A lone histidine sits among the strands of our binding site, next to a helical surface rich in leucine and tyrosine. The target is the N-terminal of MaoC-like dehydratase domain-containing protein, and our starting point is a 93-residue minibinder. Every structure and binding effect here is a computational prediction, not a measurement.

Here is the target: MGTTGTTGTTSLESEIKLGCWTLNKETVGQYLTAVGDSQQVYFDLHLVPPLALSAYALGALLDKLALAPGAIHSLQEVATVRSVAFGEQITGTAQLERPRQRGGLEFTTVSYVLTDSAGAPVQTGKTTVLVPVSGVA

And here is the starting binder: SWEERLARAKRRLDGATIFVDPPVRDPDGRIRYTIEIDPADAGLRARRRRRARRRARRAGAPPPEPVVPDPDDPLALLASPDREDYLALLAYL

Modelled complex:
Amino acid sequence: MGTTGTTGTTSLESEIKLGCWTLNKETVGQYLTAVGDSQQVYFDLHLVPPLALSAYALGALLDKLALAPGAIHSLQEVATVRSVAFGEQITGTAQLERPRQRGGLEFTTVSYVLTDSAGAPVQTGKTTVLVPVSGVA
Amino acid sequence: SWEERLARAKRRLDGATIFVDPPVRDPDGRIRYTIEIDPADAGLRARRRRRARRRARRAGAPPPEPVVPDPDDPLALLASPDREDYLALLAYL
Repeated sequence: MGTTGTTGTTSLESEIKLGCWTLNKETVGQYLTAVGDSQQVYFDLHLVPPLALSAYALGALLDKLALAPGAIHSLQEVATVRSVAFGEQITGTAQLERPRQRGGLEFTTVSYVLTDSAGAPVQTGKTTVLVPVSGVA
Repeated sequence: SWEERLARAKRRLDGATIFVDPPVRDPDGRIRYTIEIDPADAGLRARRRRRARRRARRAGAPPPEPVVPDPDDPLALLASPDREDYLALLAYL
């Protein structure tokens, strides 16, 4: 089994560049208004809401994926490594994992990492999309 | 626009159940957020949780711990579970 998985040239060369973002108080304010979050703590501390970064990363990810009609976003995990201040430039990259089948569904998992300008991770994420193999809802 | 994306996400999620777990602290100190979307009549969340419990028991791992707000810990302080934040995250479906 083992050696064929390590030659996955498509997975390494399938790296997805998600883009680069800088969130400031105006951008954070727009996000918070849209989601109905009125907490002042982000502005008091000048810190970016962790899920705002995830939303930008997912937007870029899903724009770059050609998901089949009927694909369902079934799981999202986000892990924060450190807080991010207003004005920091954040870069995102993602890698597509091999699909797996379970119970008549095909599961596709994409992992992403968000890094600061020094290349250090600030957030990781994992997105799982499923497509019914049998096809009927 | 955010409004258009949110409207699209709500239409795509009509009939699905969205589970937003409270954030947890992993043993390496990271804070993890989990959002699950179960299509109608699904049991995906329950099956995932049973499987995860089985794996943790086999490995002897402790369960993850809830996050308690702490003014000296910005990750914990910002870890507020707000459903609308999670809906915005899902707007990219």

We mutate only the binder, and compare each design with the best so far, which we call the reference.

## Design 1: Ile35 to Val, Arg48 to Leu

Ile35, on the binder's interface strand, pairs its backbone with target Gln76. Arg48, in helix 2, hydrogen-bonds to target Ser74. The double mutant is predicted to be a stronger binder, and becomes the reference. Val35 keeps the pairing and also rests against Gln76, while Leu48 finds no steady partner. A compact side chain may suit the strand, but we cannot divide the credit.

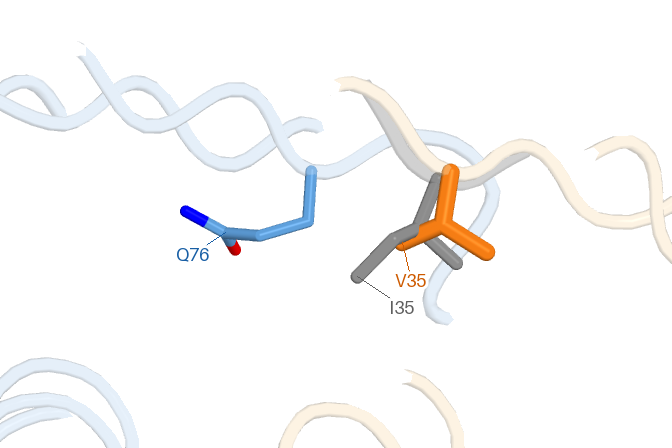
Ile35 to Val beside target Gln76, with the old side chain gray, the new one orange and target residues blue. Here and below, any dashes link polar atoms that lie close in one sampled model; some don't hold up in repeat predictions, and the text doesn't count them.

## Design 2: Glu84 to Leu, Asp85 to Val

Both sit in helix 4. Glu84 touches target Val35, while Asp85 hydrogen-bonds to target Tyr31 and lies against Leu51, close to the like-charged Asp37. Here, predicted binding suffers. The replacements only graze the target, so losing the hydrogen bond and packing may outweigh any relief from repulsion.

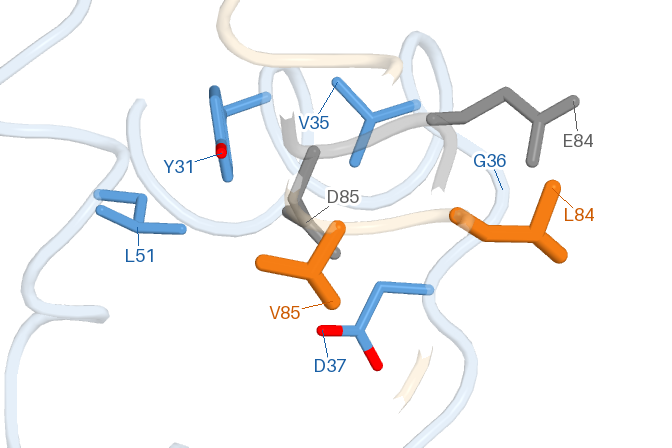
Glu84 to Leu and Asp85 to Val, with target Tyr31, Val35, Gly36, Asp37 and Leu51.

## Design 3: Tyr33 to Arg, Leu93 to Ile

Tyr33 reaches from the strand onto target Pro50, Leu51 and Val78. Leu93, the last residue, touches target Leu62 and His73. The computation marks this variant as affinity-lowering. Arg33 keeps only its backbone bond to Val78, and Ile93 trades His73 for Leu58. A charge probably suits that nonpolar patch poorly, though either mutation could be responsible.

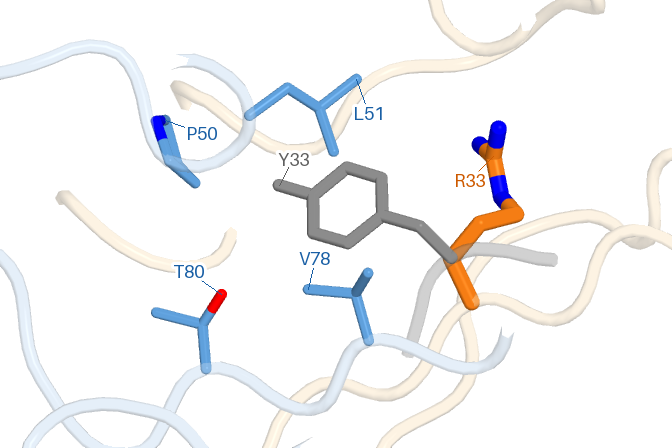
Tyr33 to Arg, with target Pro50, Leu51, Val78 and Thr80.

## Design 4: Arg32 to Thr

Arg32, also on the strand, only brushes target Val78 and Ala79. We get a weaker predicted binder than the reference. Threonine brushes the same residues, so local contacts explain little, although binder Asp85 and Leu93 lose some packing elsewhere.

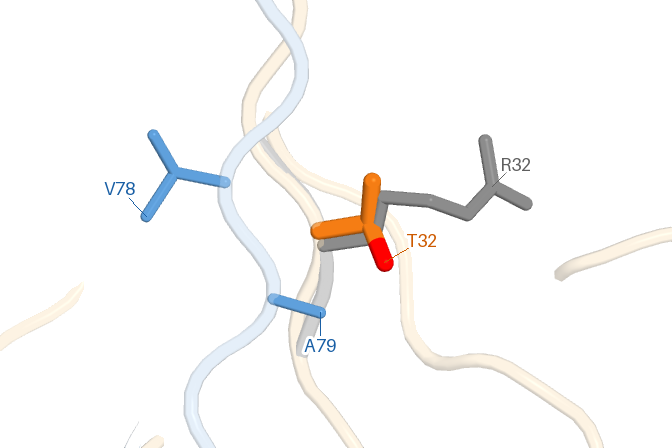
Arg32 to Thr, with target Val78 and Ala79.

## Design 5: Leu89 to Phe

From helix 4, Leu89 nestles among target Leu51, Ser54, Ala55 and Leu58. With this mutation, modelled binding declines. Phenylalanine leaves those neighbors and meets Gln76, suggesting that the ring is too bulky for the leucine's place.

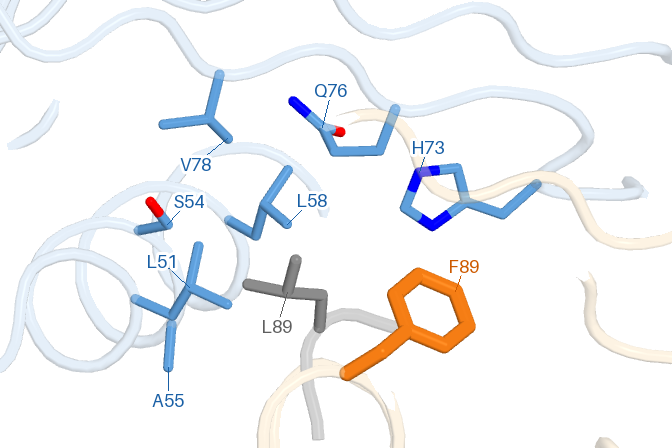
Leu89 to Phe, with target Leu51, Ser54, Ala55, Leu58, His73, Gln76 and Val78.

## Design 6: Pro74 to His, Leu78 to Trp

In helix 3, Pro74 grazes target Leu47 and Ser83, while Leu78 fits against target Val41, Tyr42, Leu47 and Pro50. This pair is predicted to lower affinity. His74 leans on Leu47, and Trp78 gives up Val41 and Leu47 for Pro49 and Leu51. Binder Tyr33 loses target Pro50, perhaps through crowding, though that contact also disappears in unrelated designs.

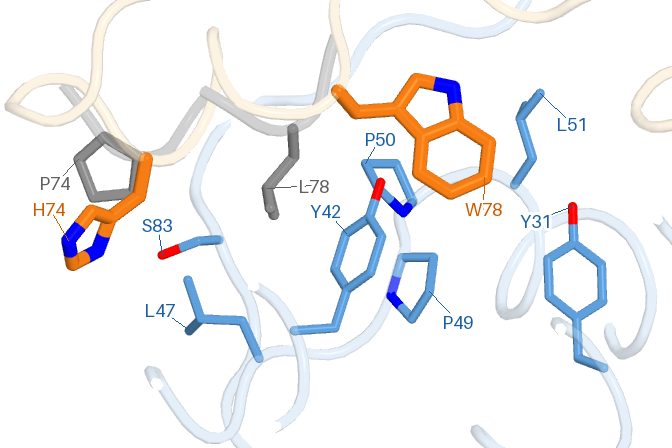
Pro74 to His and Leu78 to Trp, with target Tyr31, Tyr42, Leu47, Pro49, Pro50, Leu51 and Ser83.

## Design 7: Tyr33 to Val

We return to the ring covering target Pro50, Leu51 and Val78, this time in isolation. The variant is expected to bind more weakly. Like arginine, valine keeps the backbone bond but loses the side-chain packing. The position seems to need a large ring that reaches across the patch.

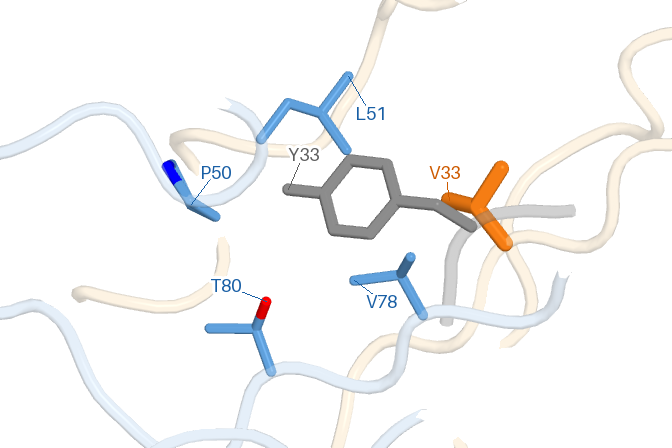
Tyr33 to Val, with target Pro50, Leu51, Val78 and Thr80.

## Design 8: Glu3 to Ile

Glu3, in helix 1, rests on target Ala34. Predicted binding is essentially unaffected, and the reference stays. Isoleucine makes the same contact, which apparently does not depend on charge.

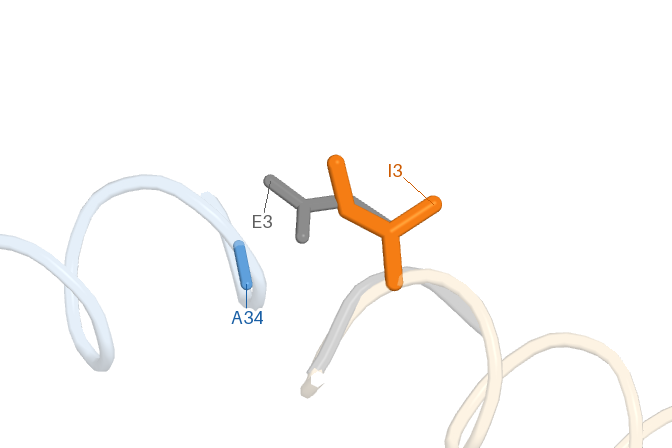
Glu3 to Ile beside target Ala34.

## Design 9: Arg12 to Ile

Further along that helix, Arg12 just skims target Ala71. The model classes this mutation as affinity-lowering. Ile12 has no lasting target contact, and distant contacts rearrange. So faint an original contact does not explain the decline.

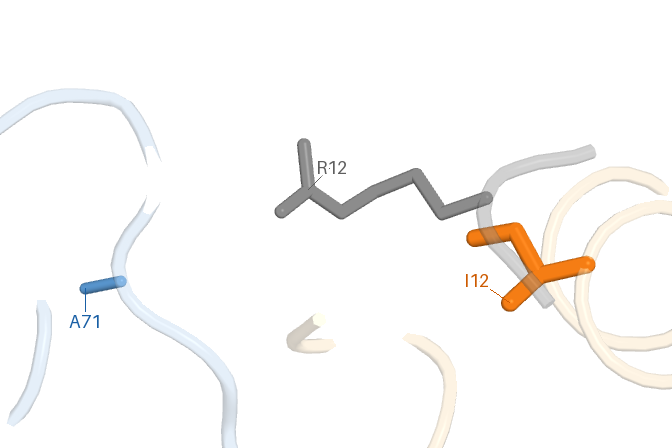
Arg12 to Ile near target Ala71.

## Design 10: Leu90 to Asp

Leu90, in helix 4, lies against our histidine, target His73. The result is a weaker binder by prediction. Aspartate keeps that contact and even adds a hydrogen bond to it. Stripping water from a charged group may cost more than the bond returns.

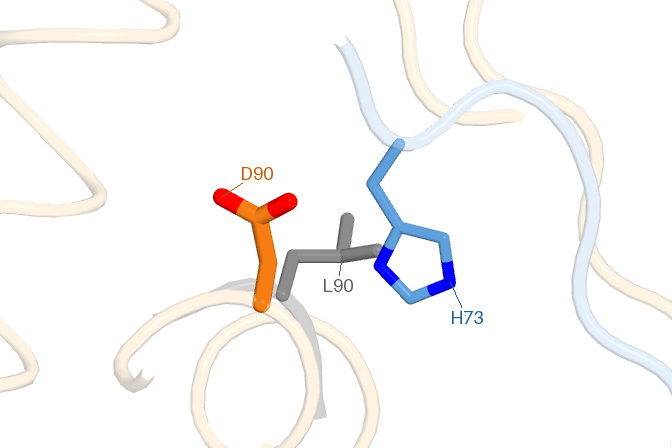
Leu90 to Asp beside target His73.

## Design 11: Leu75 to Phe

The binder's Leu75, in helix 3, touches target Arg82. Computed binding suffers badly. Phenylalanine actually spreads further, over Thr80, Val81 and Arg82, so the contacts do not account for the loss. Touching more of the target does not guarantee a better fit.

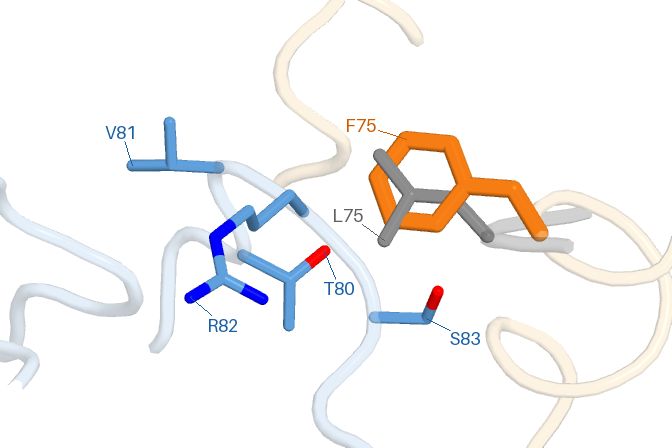
Leu75 to Phe, with target Thr80, Val81, Arg82 and Ser83.

## Design 12: Ile31 to Leu, Arg32 to Gly

Ile31 ties the strand to target Thr80 through backbone hydrogen bonds, beside the lightly engaged Arg32. This variant is predicted to lower affinity sharply. Leu31 keeps only part of that bonding, and Gly32 still just skims target Val78 and Ala79. Both replacements favor strands less than the originals, so the pairing may loosen, but their effects are not separated.

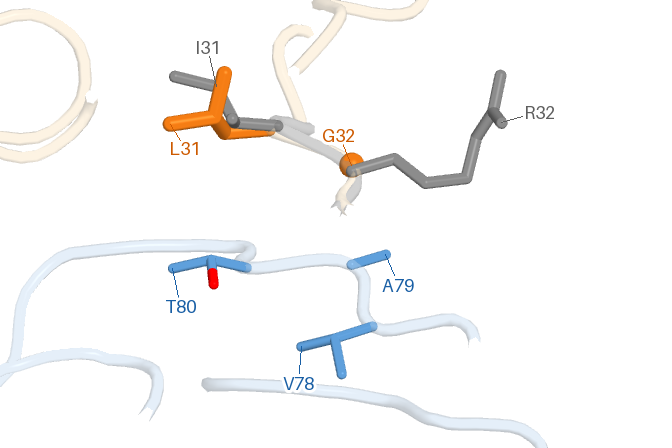
Ile31 to Leu and Arg32 to Gly, with target Val78, Ala79 and Thr80.

## Design 13: Ile37 to Ser

In the reference, Ile37 meets the target through backbone pairing with Ser74. The mutant is computed to be about as effective a binder, and we keep the reference. Serine preserves the pairing, suggesting that isoleucine's bulk adds little here.

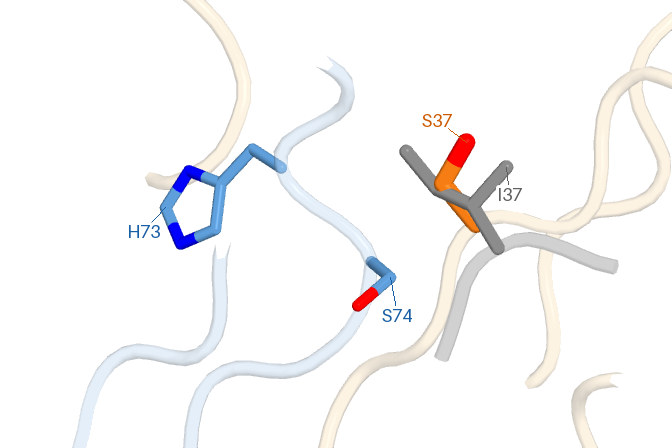
Ile37 to Ser, with target His73 and Ser74.

## Design 14: Trp2 to Tyr, Glu36 to Gly

Trp2, in helix 1, spans target Tyr31, Ala34, Ala55 and Tyr56. Glu36, on the strand, lies against target Leu75. Predicted binding falls steeply. The binder shifts position, with Tyr2 retaining only Ala34 and Gly36 scarcely reaching the target. A smaller anchor, a floppier strand, or both could be the cause.

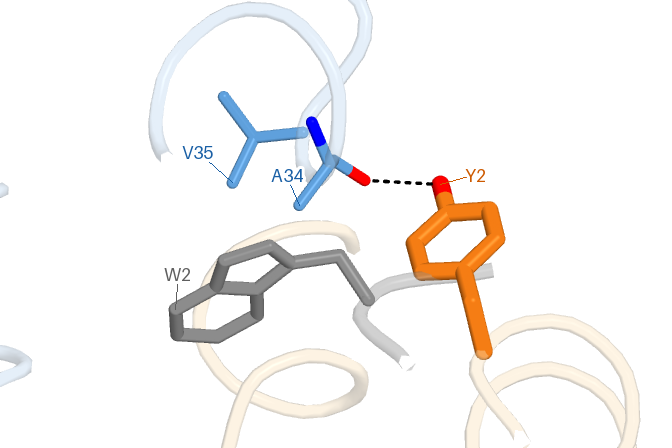
Trp2 to Tyr, with target Ala34 and Val35 and the old binder laid onto the new pose.

## Design 15: Pro81 to Met, Leu90 to His

Pro81, in the loop before helix 4, touches target Leu51, and Leu90 touches target His73. The prediction is a large loss of affinity. Met81 has no steady contact, and His90 hardly reaches His73. Proline may hold the loop in shape, and a polar residue at 90 again accompanies a decline, but we cannot apportion the blame.

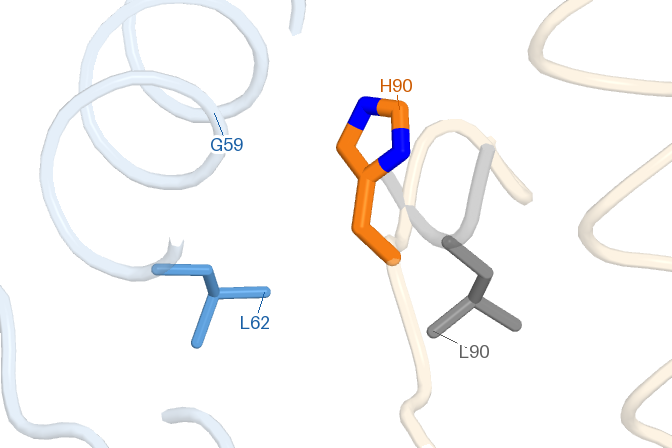
Leu90 to His, with target Gly59 and Leu62 and the old binder laid onto the new pose.

## Design 16: Ile37 to Val

We revisit Ile37 and its backbone pairing with target Ser74. This variant is a stronger predicted binder, and becomes the reference. Valine keeps the pairing and settles against His73 and Ser74. Smaller than isoleucine and less polar than serine, it plausibly fits more snugly than either.

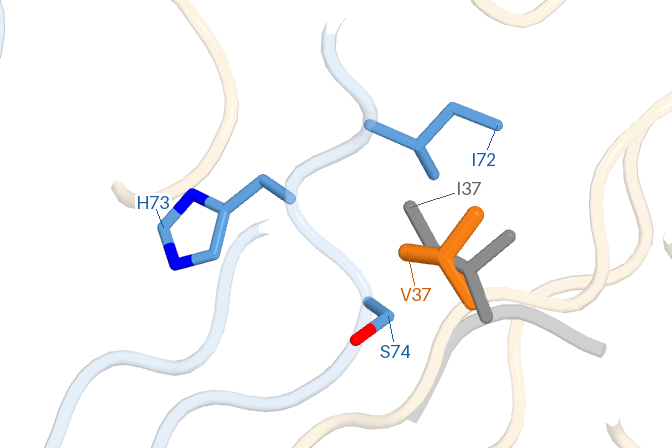
Ile37 to Val, with target Ile72, His73 and Ser74.

## Design 17: Leu6 to Arg, Leu78 to Tyr

Leu6, in helix 1, touches target Val35, while Leu78 sits against target Val41, Tyr42, Leu47 and Pro50. Modelled binding suffers severely. The binder repositions, Arg6 reaching target Leu45 and Leu47, and Tyr78 finding no stable partner. Both aromatics tried at 78 accompany losses, hinting at a size limit, though neither is tested alone.

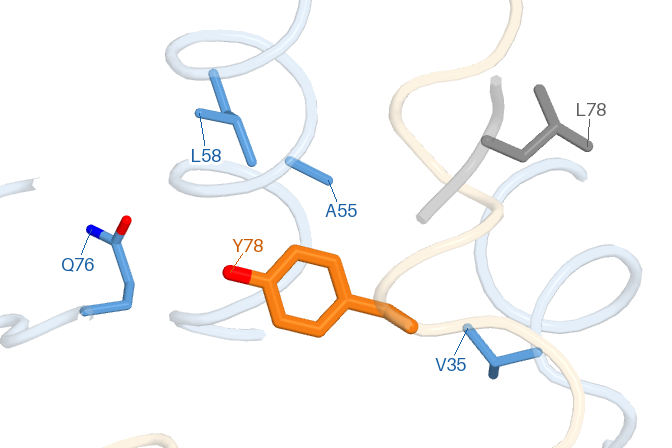
Leu78 to Tyr, with target Val35, Ala55, Leu58 and Gln76 and the old binder laid onto the new pose.

## What this target wants

The best design overall is Design 16, carrying Ile35 to Val, Arg48 to Leu and Ile37 to Val. It is predicted to bind better than the start, with a confidently modelled interface.

Here is its sequence: SWEERLARAKRRLDGATIFVDPPVRDPDGRIRYTVEVDPADAGLRARLRRRARRRARRAGAPPPEPVVPDPDDPLALLASPDREDYLALLAYL

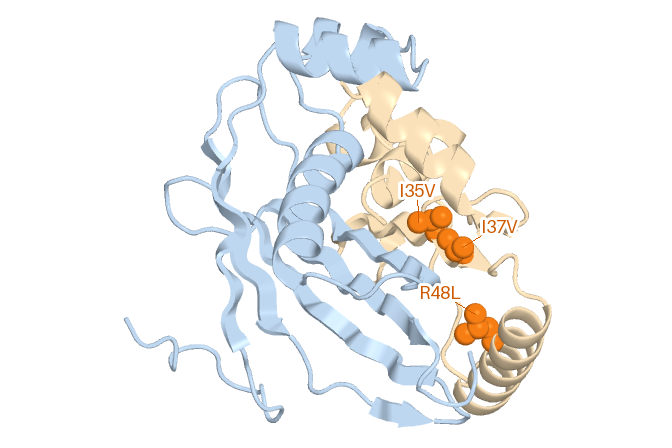
The final complex, with the target pale blue, the binder pale orange and side chains that differ from the start as orange spheres.

The predictions favor a binder strand whose Ile31, Tyr33, Val35 and Val37 pair with target Thr80, Val78, Gln76 and Ser74. They prefer a large ring at 33 and compact valine at 37, and probably at 35. Arg32 is worth keeping, and in the final model it forms a salt bridge with target Glu77.

Around that strand, they favor leucine at binder positions 75, 89 and 90. With less certainty, they support Trp2 across the target's helices, Leu78 by target Tyr42, Pro81 against target Leu51 and Asp85 bonded to target Tyr31. Binder position 3 tolerates either glutamate or isoleucine.

Finally, the predictions argue against swapping these leucines for aromatic or polar residues, against replacing Arg12 with isoleucine, and, more tentatively, against glycine in the strand. An extra contact or hydrogen bond alone is no assurance of a better design.